User: A cysteine in a surface loop marks this site on the target, alkylmercury lyase from Microbacteriaceae, and a minibinder is modelled against it.

The target sequence is: MQIEVLHIDECPNLEDAMASLAEVLEELSLGHILITSTLIRSPAEAAKHRFAGSPTVLIEGLDAVPGTEPTSNLACRIYRDGQKIAGSPDKDSLRKAIQAHLRANNSE

The starting binder is: NHYQQPKSASEGMKAFLKVIEEEHGPKEAAIFKYAFAKNSEEKVEKLFEALIKGDRAAVLEVGATMNHMPPEQVEFMYEFFVEKFLNQ

Backbone model:
């Protein structure tokens, strides 16, 4: 399973996203899985990835928290749930996304 | 809670960042600090002048000219500013 975090330079929320991912992986006994971070430097690079603002978490190349369209804008991402916002995905969303990919791989 | 209505763009920006930090956290306030730092002081000032007036059309127009400020963030700023500072 490949996990990649796309981010922009000086992203204020990268460390929280990395920490949340690491915690979820440990909780699922997947602590051996490496989290790769990828710096997006330009609109052209953003357009070549499924970048939806910084940070974007990809699990097997798919956005872990769908609902935000890909963008070439080198901006921070808002994770919105009603009136509540966050600068990084919550652990429950990451856990569900990882577990969904585990089930899909096992069904084949 | 009732927040005082800011009277200047500078007061508006400070109040916005303070209340965001109080209600959502310092990392969420950092989203907006990052964007403001990537734009000219004049553009940020115009944005908050429009926010203080509650002029949604002006807020969206100024926001569209700004770097690192996606429409989602501009819409959130308008909704939040009106709710916390203007319609109390």
């Amino acid at each position: 399973m490949q996990i990649e975090v796309l981010h922009i330079d000086e992203c204020p929320n990268l460390e929280d996203a990395m920490a949340s991912l690491a915690e979820v992986l440990e909780e699922l006994s997947l602590g051996h899985i490496l989290i790769t971070s990828t710096l997006i430097r330009s609109p052209a690079e953003a357009a070549k990835h499924r970048f939806a603002g910084s940070p974007t978490v990809l699990i097997e190349g798919l956005d872990a928290v769908p609902g935000t369209e890909p963008t070439s804008n080198l901006a921070c991402r808002i994770y919105r749930d009603g009136q509540k916002i966050a600068g990084s995905p919550d652990k429950d969303s990451l856990r569900k996304a990882i577990q969904a990919h585990l089930r899909a791989n096992n069904s084949e | 809670n009732h927040y005082q209505q800011p009277k200047s763009a500078s007061e508006g920006m400070k109040a916005f960042l303070k209340v965001i930090e109080e209600e959502h956290g310092p990392k969420e306030a950092a989203i907006f600090k990052y964007a403001f730092a990537k734009n000219s002081e004049e553009k940020v000032e115009k944005l908050f002048e429009a926010l203080i007036k509650g002029d949604r059309a002006a807020v969206l127009e100024v926001g569209a000219t700004m770097n690192h400020m996606p429409p989602e963030q501009v819409e959130f700023m308008y909704e939040f500013f009106v709710e916390k500072f203007l319609n109390q």

How do they meet?

Advisor: All structures and binding outcomes here come from prediction, not measurement. The binder's helix 2 lies across the target's Cys76, Ile78 and Ile85 and the loop around Pro12. The end of helix 1 meets the strand carrying Ile85, a binder loop follows the target's Leu74 and Ala75, and helix 5 reaches the target's Arg80.

User: Is it true that changing the binder's glutamine 73 to serine would leave binding unaffected?

Advisor: Yes, predicted binding is essentially unaffected. In helix 5, Gln73 hydrogen bonds to the backbone of the target's Cys76 and rests against Ile78, whereas serine only grazes Ile78. A few helix 2 contacts also disappear, so these interactions seem dispensable. The starting sequence remains the working design.

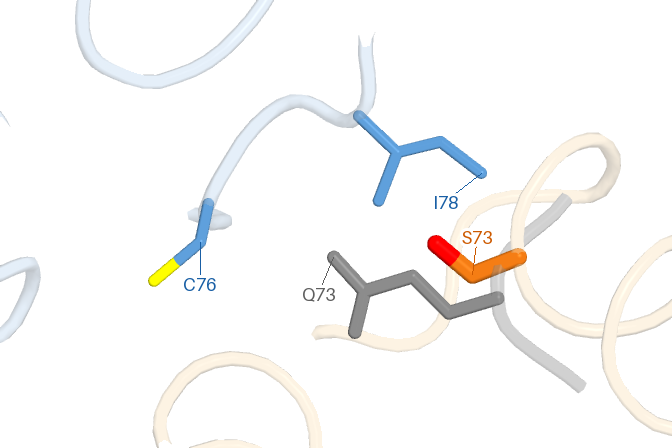
Glutamine 73 to serine, with the old side chain in gray, the new one in orange and the target's Cys76 and Ile78 in blue. These views use one predicted model apiece and draw its polar contacts as dashes; the text follows the consensus of the predictions, so the two can differ.

User: Which way does binding move with lysine 27 to glycine?

Advisor: Upward: predicted binding improves. Lys27, in helix 2, leans against the target's Asp16. Glycine gives that up and makes a backbone hydrogen bond to the target's Asn13, perhaps because removing the side chain lets the main chain approach. Gly27 joins the working design.

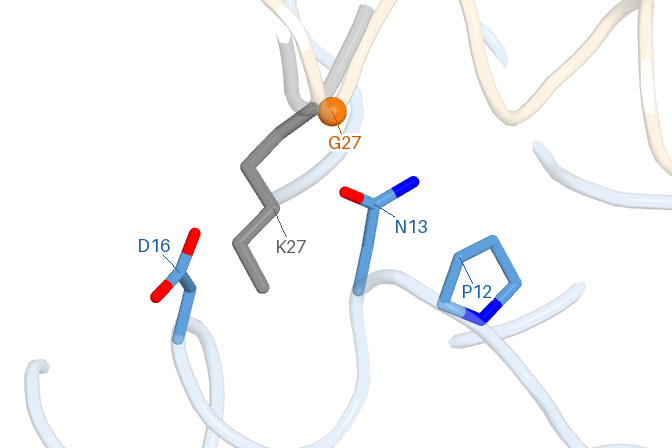
Lysine 27 to glycine, near the target's Pro12, Asn13 and Asp16.

User: Would you expect proline 70 to leucine to improve, impair or maintain binding?

Advisor: It likely improves it. In the binder loop, Pro70 touches only the target's Ala75, while leucine also reaches Thr71 and Asn73. The binder's Met69 gains a backbone hydrogen bond to that same Asn73. A longer nonpolar side chain and a freer backbone plausibly help the two loops fit together. Leu70 is carried forward.

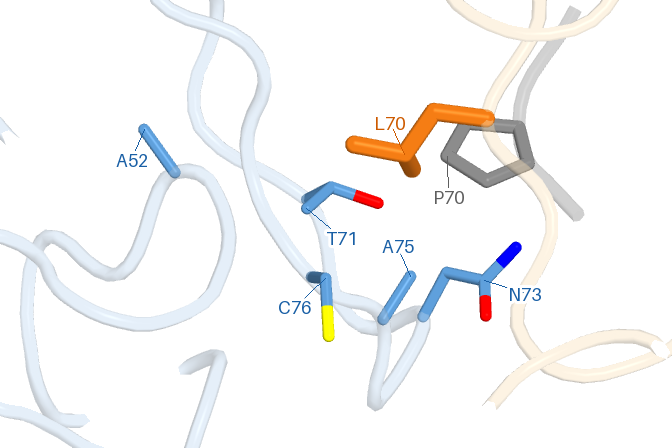
Proline 70 to leucine, with the target's Ala52, Thr71, Asn73, Ala75 and Cys76.

User: Is asparagine 67 to tryptophan, together with histidine 68 to leucine, an improvement or a regression?

Advisor: A large predicted regression. Neither residue at loop position 67 makes a lasting target contact. His68 hydrogen bonds with the target's Asn73 and Leu74, while leucine offers only nonpolar contact with Leu74 and Ala75. The binder's Met69 and Tyr34 lose their hydrogen bonds too. That lost network may explain the drop, though the tryptophan could contribute.

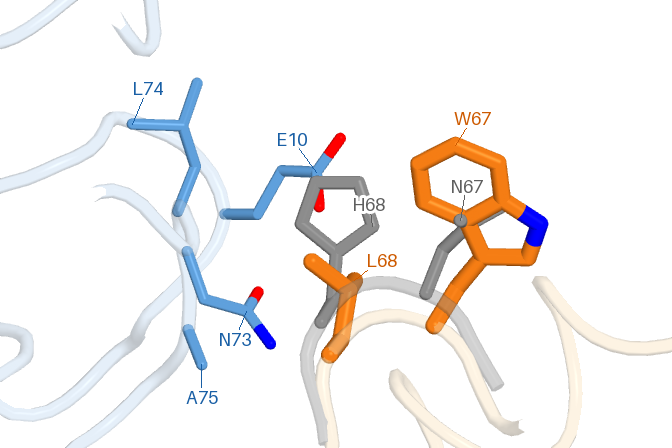
Asparagine 67 to tryptophan and histidine 68 to leucine, with the target's Glu10, Asn73, Leu74 and Ala75.

User: Would glutamate 83 to leucine leave binding unaffected?

Advisor: Essentially yes, according to the prediction. The binder's Glu83, in helix 5, only brushes the target's Gln83. Leucine sits more fully against it, while the binder's Tyr34 loses touch with the target's Glu10. The working design keeps glutamate.

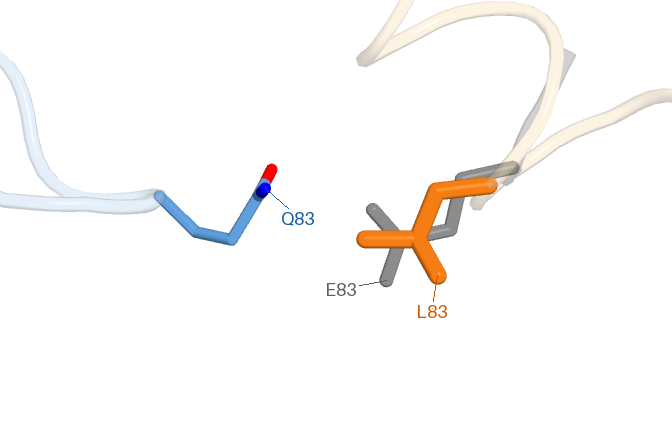
Glutamate 83 to leucine, beside the target's Gln83.

User: What is the direction of any change with glutamate 28 to arginine?

Advisor: Sharply downward, in the prediction. Glu28, in helix 2, lies along the target's Ile85 and Ala86 and hydrogen bonds to the backbone of Gly87. With arginine, the binder cannot be placed reliably, so there are no new contacts to read. A carboxylate suits a backbone NH, and a longer, positive hydrogen bond donor probably cannot stand in for it.

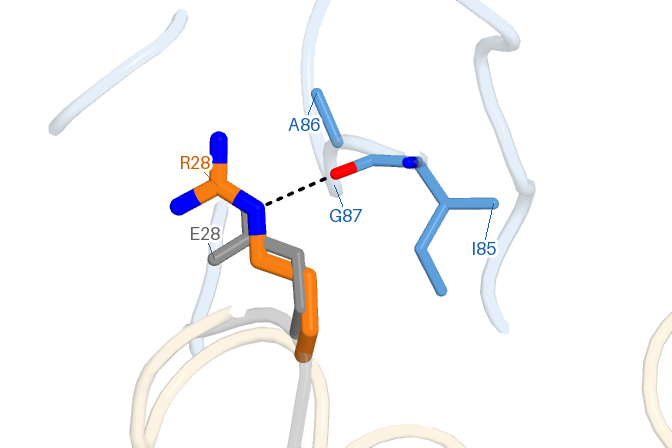
Glutamate 28 to arginine, with the target's Ile85, Ala86 and Gly87.

User: Estimate the effect of glutamate 28 to aspartate combined with glutamate 79 to lysine.

Advisor: It likely impairs binding severely, and again the modelled placement is too uncertain to interpret. Aspartate keeps the charge but may fall short of the target's Gly87. In helix 5, lysine puts a positive charge where Glu79 forms a salt bridge with the target's Arg80. Either substitution could be responsible.

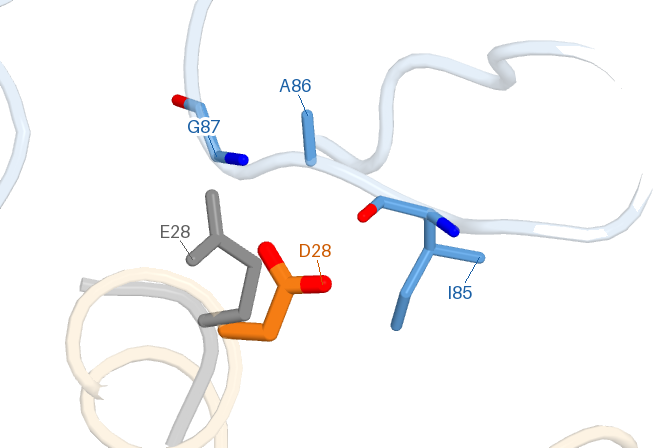
Glutamate 28 to aspartate, with the target's Ile85, Ala86 and Gly87.

User: Is histidine 24 to asparagine better or worse than the working design?

Advisor: Neither; it is predicted to perform on par. His24, in helix 1, touches the target's Lys84 and Ile85 and hydrogen bonds to the Ile85 backbone. Asparagine gives up Lys84 but keeps both interactions with Ile85, so a small polar group seems sufficient. Histidine stays for now.

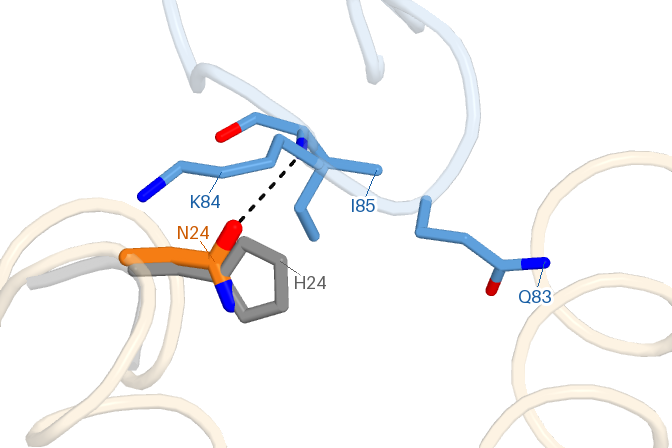
Histidine 24 to asparagine, with the target's Gln83, Lys84 and Ile85.

User: Is binding unaffected by histidine 68 to isoleucine plus glutamate 83 to serine?

Advisor: No, predicted binding drops steeply. Like leucine, isoleucine contacts the target's Leu74 and Ala75 without histidine's hydrogen bonds, and the binder's Met69 and Tyr34 again lose theirs. Serine skims the target's Gln83 much as glutamate does. The repeated pattern implicates position 68, although neither variant changes it alone.

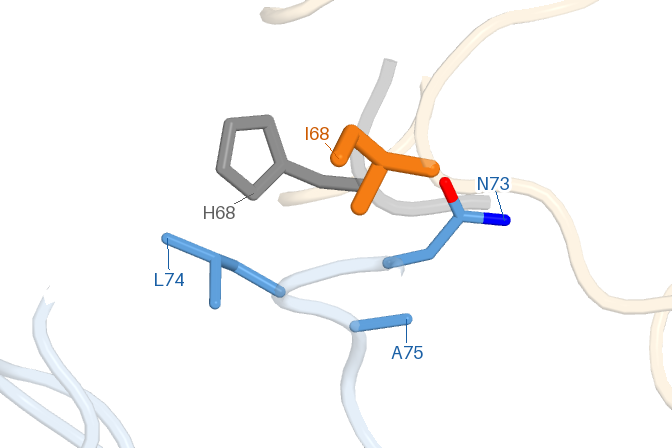
Histidine 68 to isoleucine, with the target's Asn73, Leu74 and Ala75.

User: Does glutamate 83 to glycine shift binding in either direction?

Advisor: No shift is predicted. The faint contact with the target's Gln83 disappears, suggesting that glutamate contributes little here.

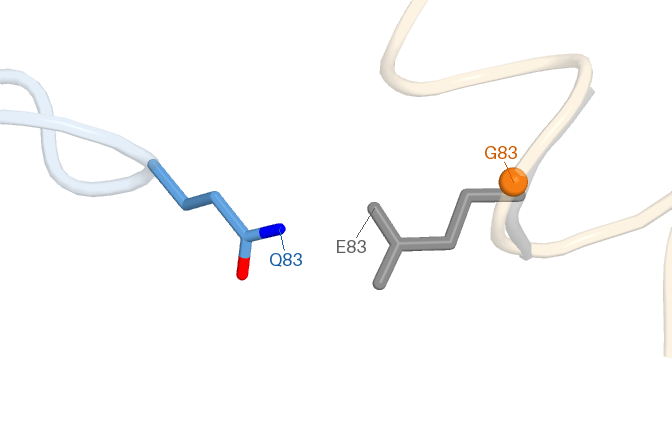
Glutamate 83 to glycine, beside the target's Gln83.

User: Would glutamate 83 to methionine improve, impair or maintain binding?

Advisor: It likely maintains it. Methionine lies against the target's Gln83 more fully than glutamate, as leucine does, but that contact alone seems to add little. The working design is unchanged.

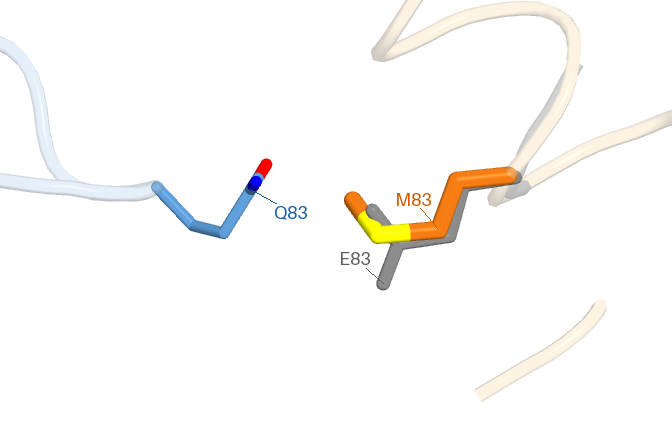
Glutamate 83 to methionine, beside the target's Gln83.

User: Is glutamate 28 to glutamine a step forward or back?

Advisor: A large step back in predicted binding. Glutamine still touches the target's Ile85 but loses Ala86 and the hydrogen bond to Gly87, and the binder's Gly27 loses its bond to the target's Asn13. Since glutamine is almost the same size as glutamate, the charged carboxylate appears to be what holds this end of helix 2.

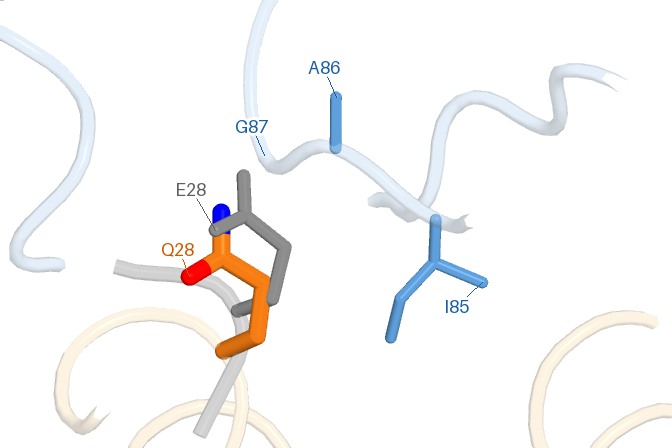
Glutamate 28 to glutamine, with the target's Ile85, Ala86 and Gly87.

User: Is it true that histidine 24 to tryptophan makes no difference?

Advisor: No, predicted binding falls a long way. Tryptophan spreads over the target's Gln83, Lys84 and Ile85 but loses the hydrogen bond to the Ile85 backbone, and the binder's Tyr34 parts from the target's Glu10. Histidine and asparagine both make that bond, so it may matter more than extra surface.

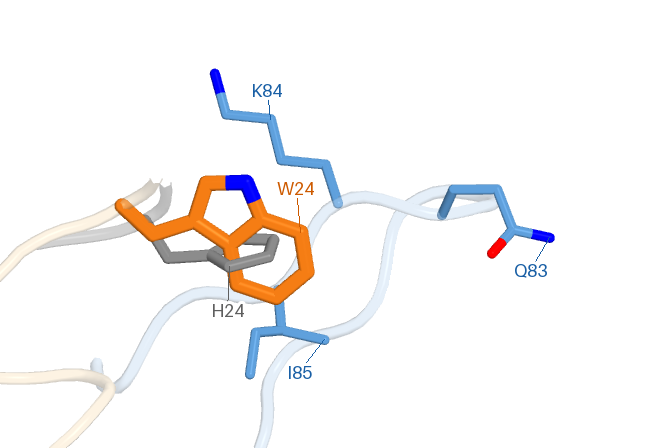
Histidine 24 to tryptophan, with the target's Gln83, Lys84 and Ile85.

User: Which way does binding go with glutamine 73 to threonine and glutamate 79 to aspartate?

Advisor: Upward: it is predicted to improve. Threonine gives up the hydrogen bond to the target's Cys76 and only lightly touches Cys76 and Ile78. Aspartate keeps the salt bridge with the target's Arg80. The contacts do not explain the gain, and neither substitution can be credited alone. Both enter the working design.

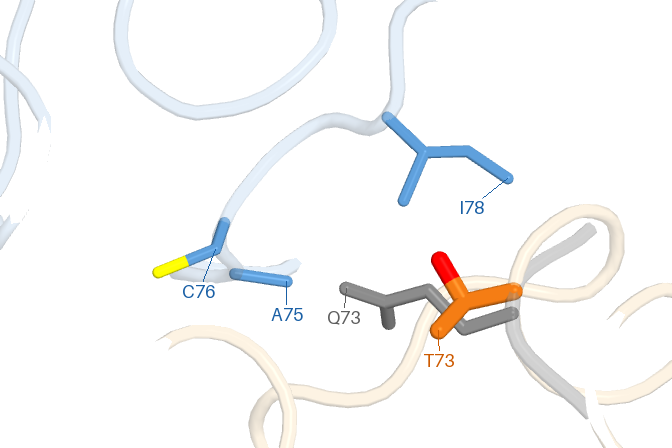
Glutamine 73 to threonine, with the target's Ala75, Cys76 and Ile78.

User: What would you estimate for histidine 24 to tyrosine with methionine 69 to phenylalanine?

Advisor: They likely impair binding. Tyrosine still touches the target's Lys84 and Ile85, but hydrogen bonds to the backbone of Gln83 instead of Ile85. In the binder loop, phenylalanine keeps methionine's backbone bond to the target's Asn73. As with tryptophan, a large ring at 24 may miss the useful partner, though an effect of Phe69 cannot be excluded.

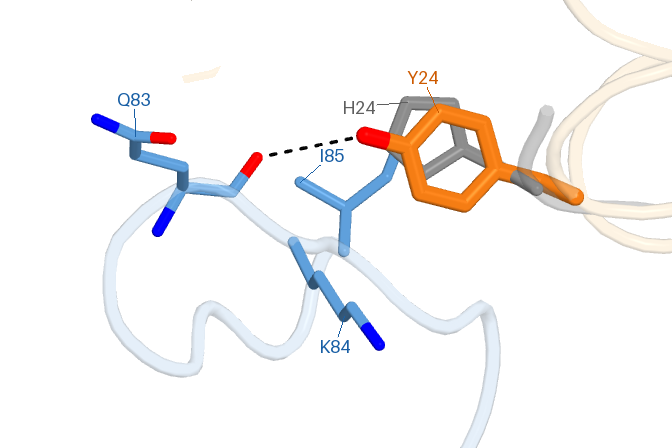
Histidine 24 to tyrosine, with the target's Gln83, Lys84 and Ile85.

User: Is tyrosine 34 to methionine an improvement or a regression?

Advisor: Neither; the two are predicted to be on par. Tyr34, in helix 2, contacts the target's Ile8, Glu10 and Cys76 and hydrogen bonds to the Asp9 backbone. Methionine keeps Glu10 and Cys76, trades Ile8 for Pro12 and lacks the bond. Nonpolar coverage seems enough here. Tyrosine stays.

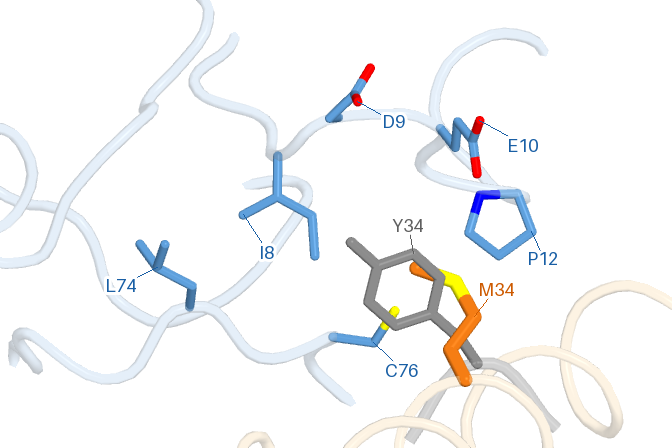
Tyrosine 34 to methionine, with the target's Ile8, Asp9, Glu10, Pro12, Leu74 and Cys76.

User: Would histidine 24 to asparagine together with glutamate 83 to leucine leave binding unaffected?

Advisor: No, predicted binding rises. Asparagine keeps the hydrogen bond to the target's Ile85, and leucine meets the target's Gln83, which glutamate no longer reaches consistently. The binder's Glu23 gains a backbone hydrogen bond to the target's Lys84, and its Phe76 also reaches Gln83. Each substitution was neutral alone in an earlier working design, so they may cooperate or depend on Thr73 and Asp79. Both are kept.

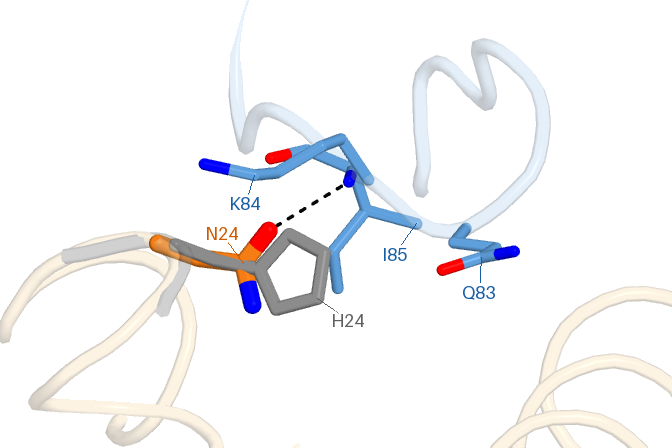
Histidine 24 to asparagine, with the target's Gln83, Lys84 and Ile85.

User: In which direction does leucine 70 to histidine move binding?

Advisor: Downward: predicted binding deteriorates. Histidine keeps contact with the target's Thr71, adds Thr68 and hydrogen bonds to the backbone of the target's Glu69, but leaves Asn73 and Ala75. The new bond apparently cannot repay the loss of leucine's nonpolar fit, so Leu70 stays.

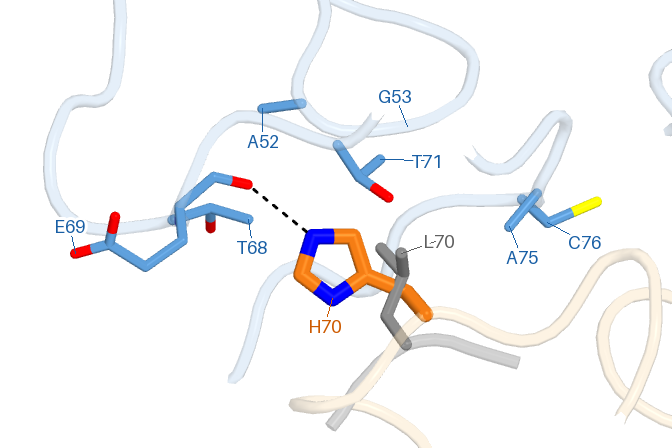
Leucine 70 to histidine, with the target's Ala52, Gly53, Thr68, Glu69, Thr71, Ala75 and Cys76.

User: Which design is best overall?

Advisor: The one carrying Asn24, Gly27, Leu70, Thr73, Asp79 and Leu83. It is predicted to bind far better than the start, with a confidently modelled interface.

Its sequence is: NHYQQPKSASEGMKAFLKVIEEENGPGEAAIFKYAFAKNSEEKVEKLFEALIKGDRAAVLEVGATMNHMLPETVEFMYDFFVLKFLNQ

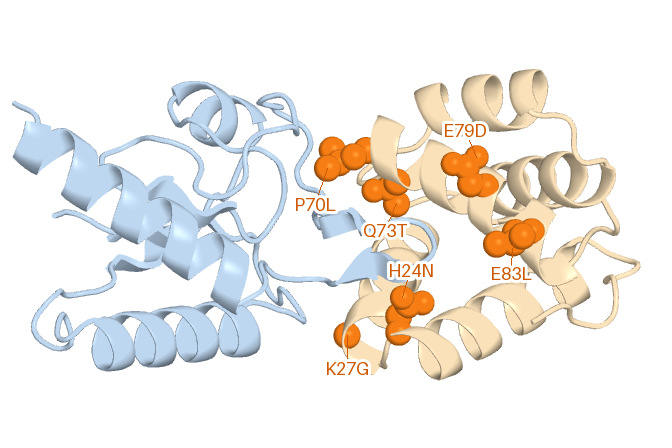
The final complex, with the target in pale blue, the binder in pale orange and side chains that differ from the start as orange spheres.

User: What does this target want from a binder?

Advisor: The predictions favor hydrogen bonds to its backbone, arranged around a nonpolar center where the binder's Ile31, Phe32 and Phe76 cover the target's Cys76, Ile78 and Ile85. On the binder, they favor glutamate at 28 to reach the target's Gly87, asparagine or histidine at 24 for its Ile85 backbone, and glycine at 27 beside its Asn13. Along the target's loop around Leu74, they favor histidine at binder position 68 and leucine at 70.

An acidic residue at 79 suits the target's Arg80, and the best design pairs aspartate there with threonine at 73. Position 34 accepts tyrosine or methionine. Position 83 is tolerant, with leucine appearing in an improved variant only alongside Asn24.

The predictions argue against replacing Glu28, placing large aromatic rings at 24 or putting histidine at 70. With less certainty, because these come only in paired substitutions, they also disfavor aliphatic side chains at 68 and a positive charge at 79.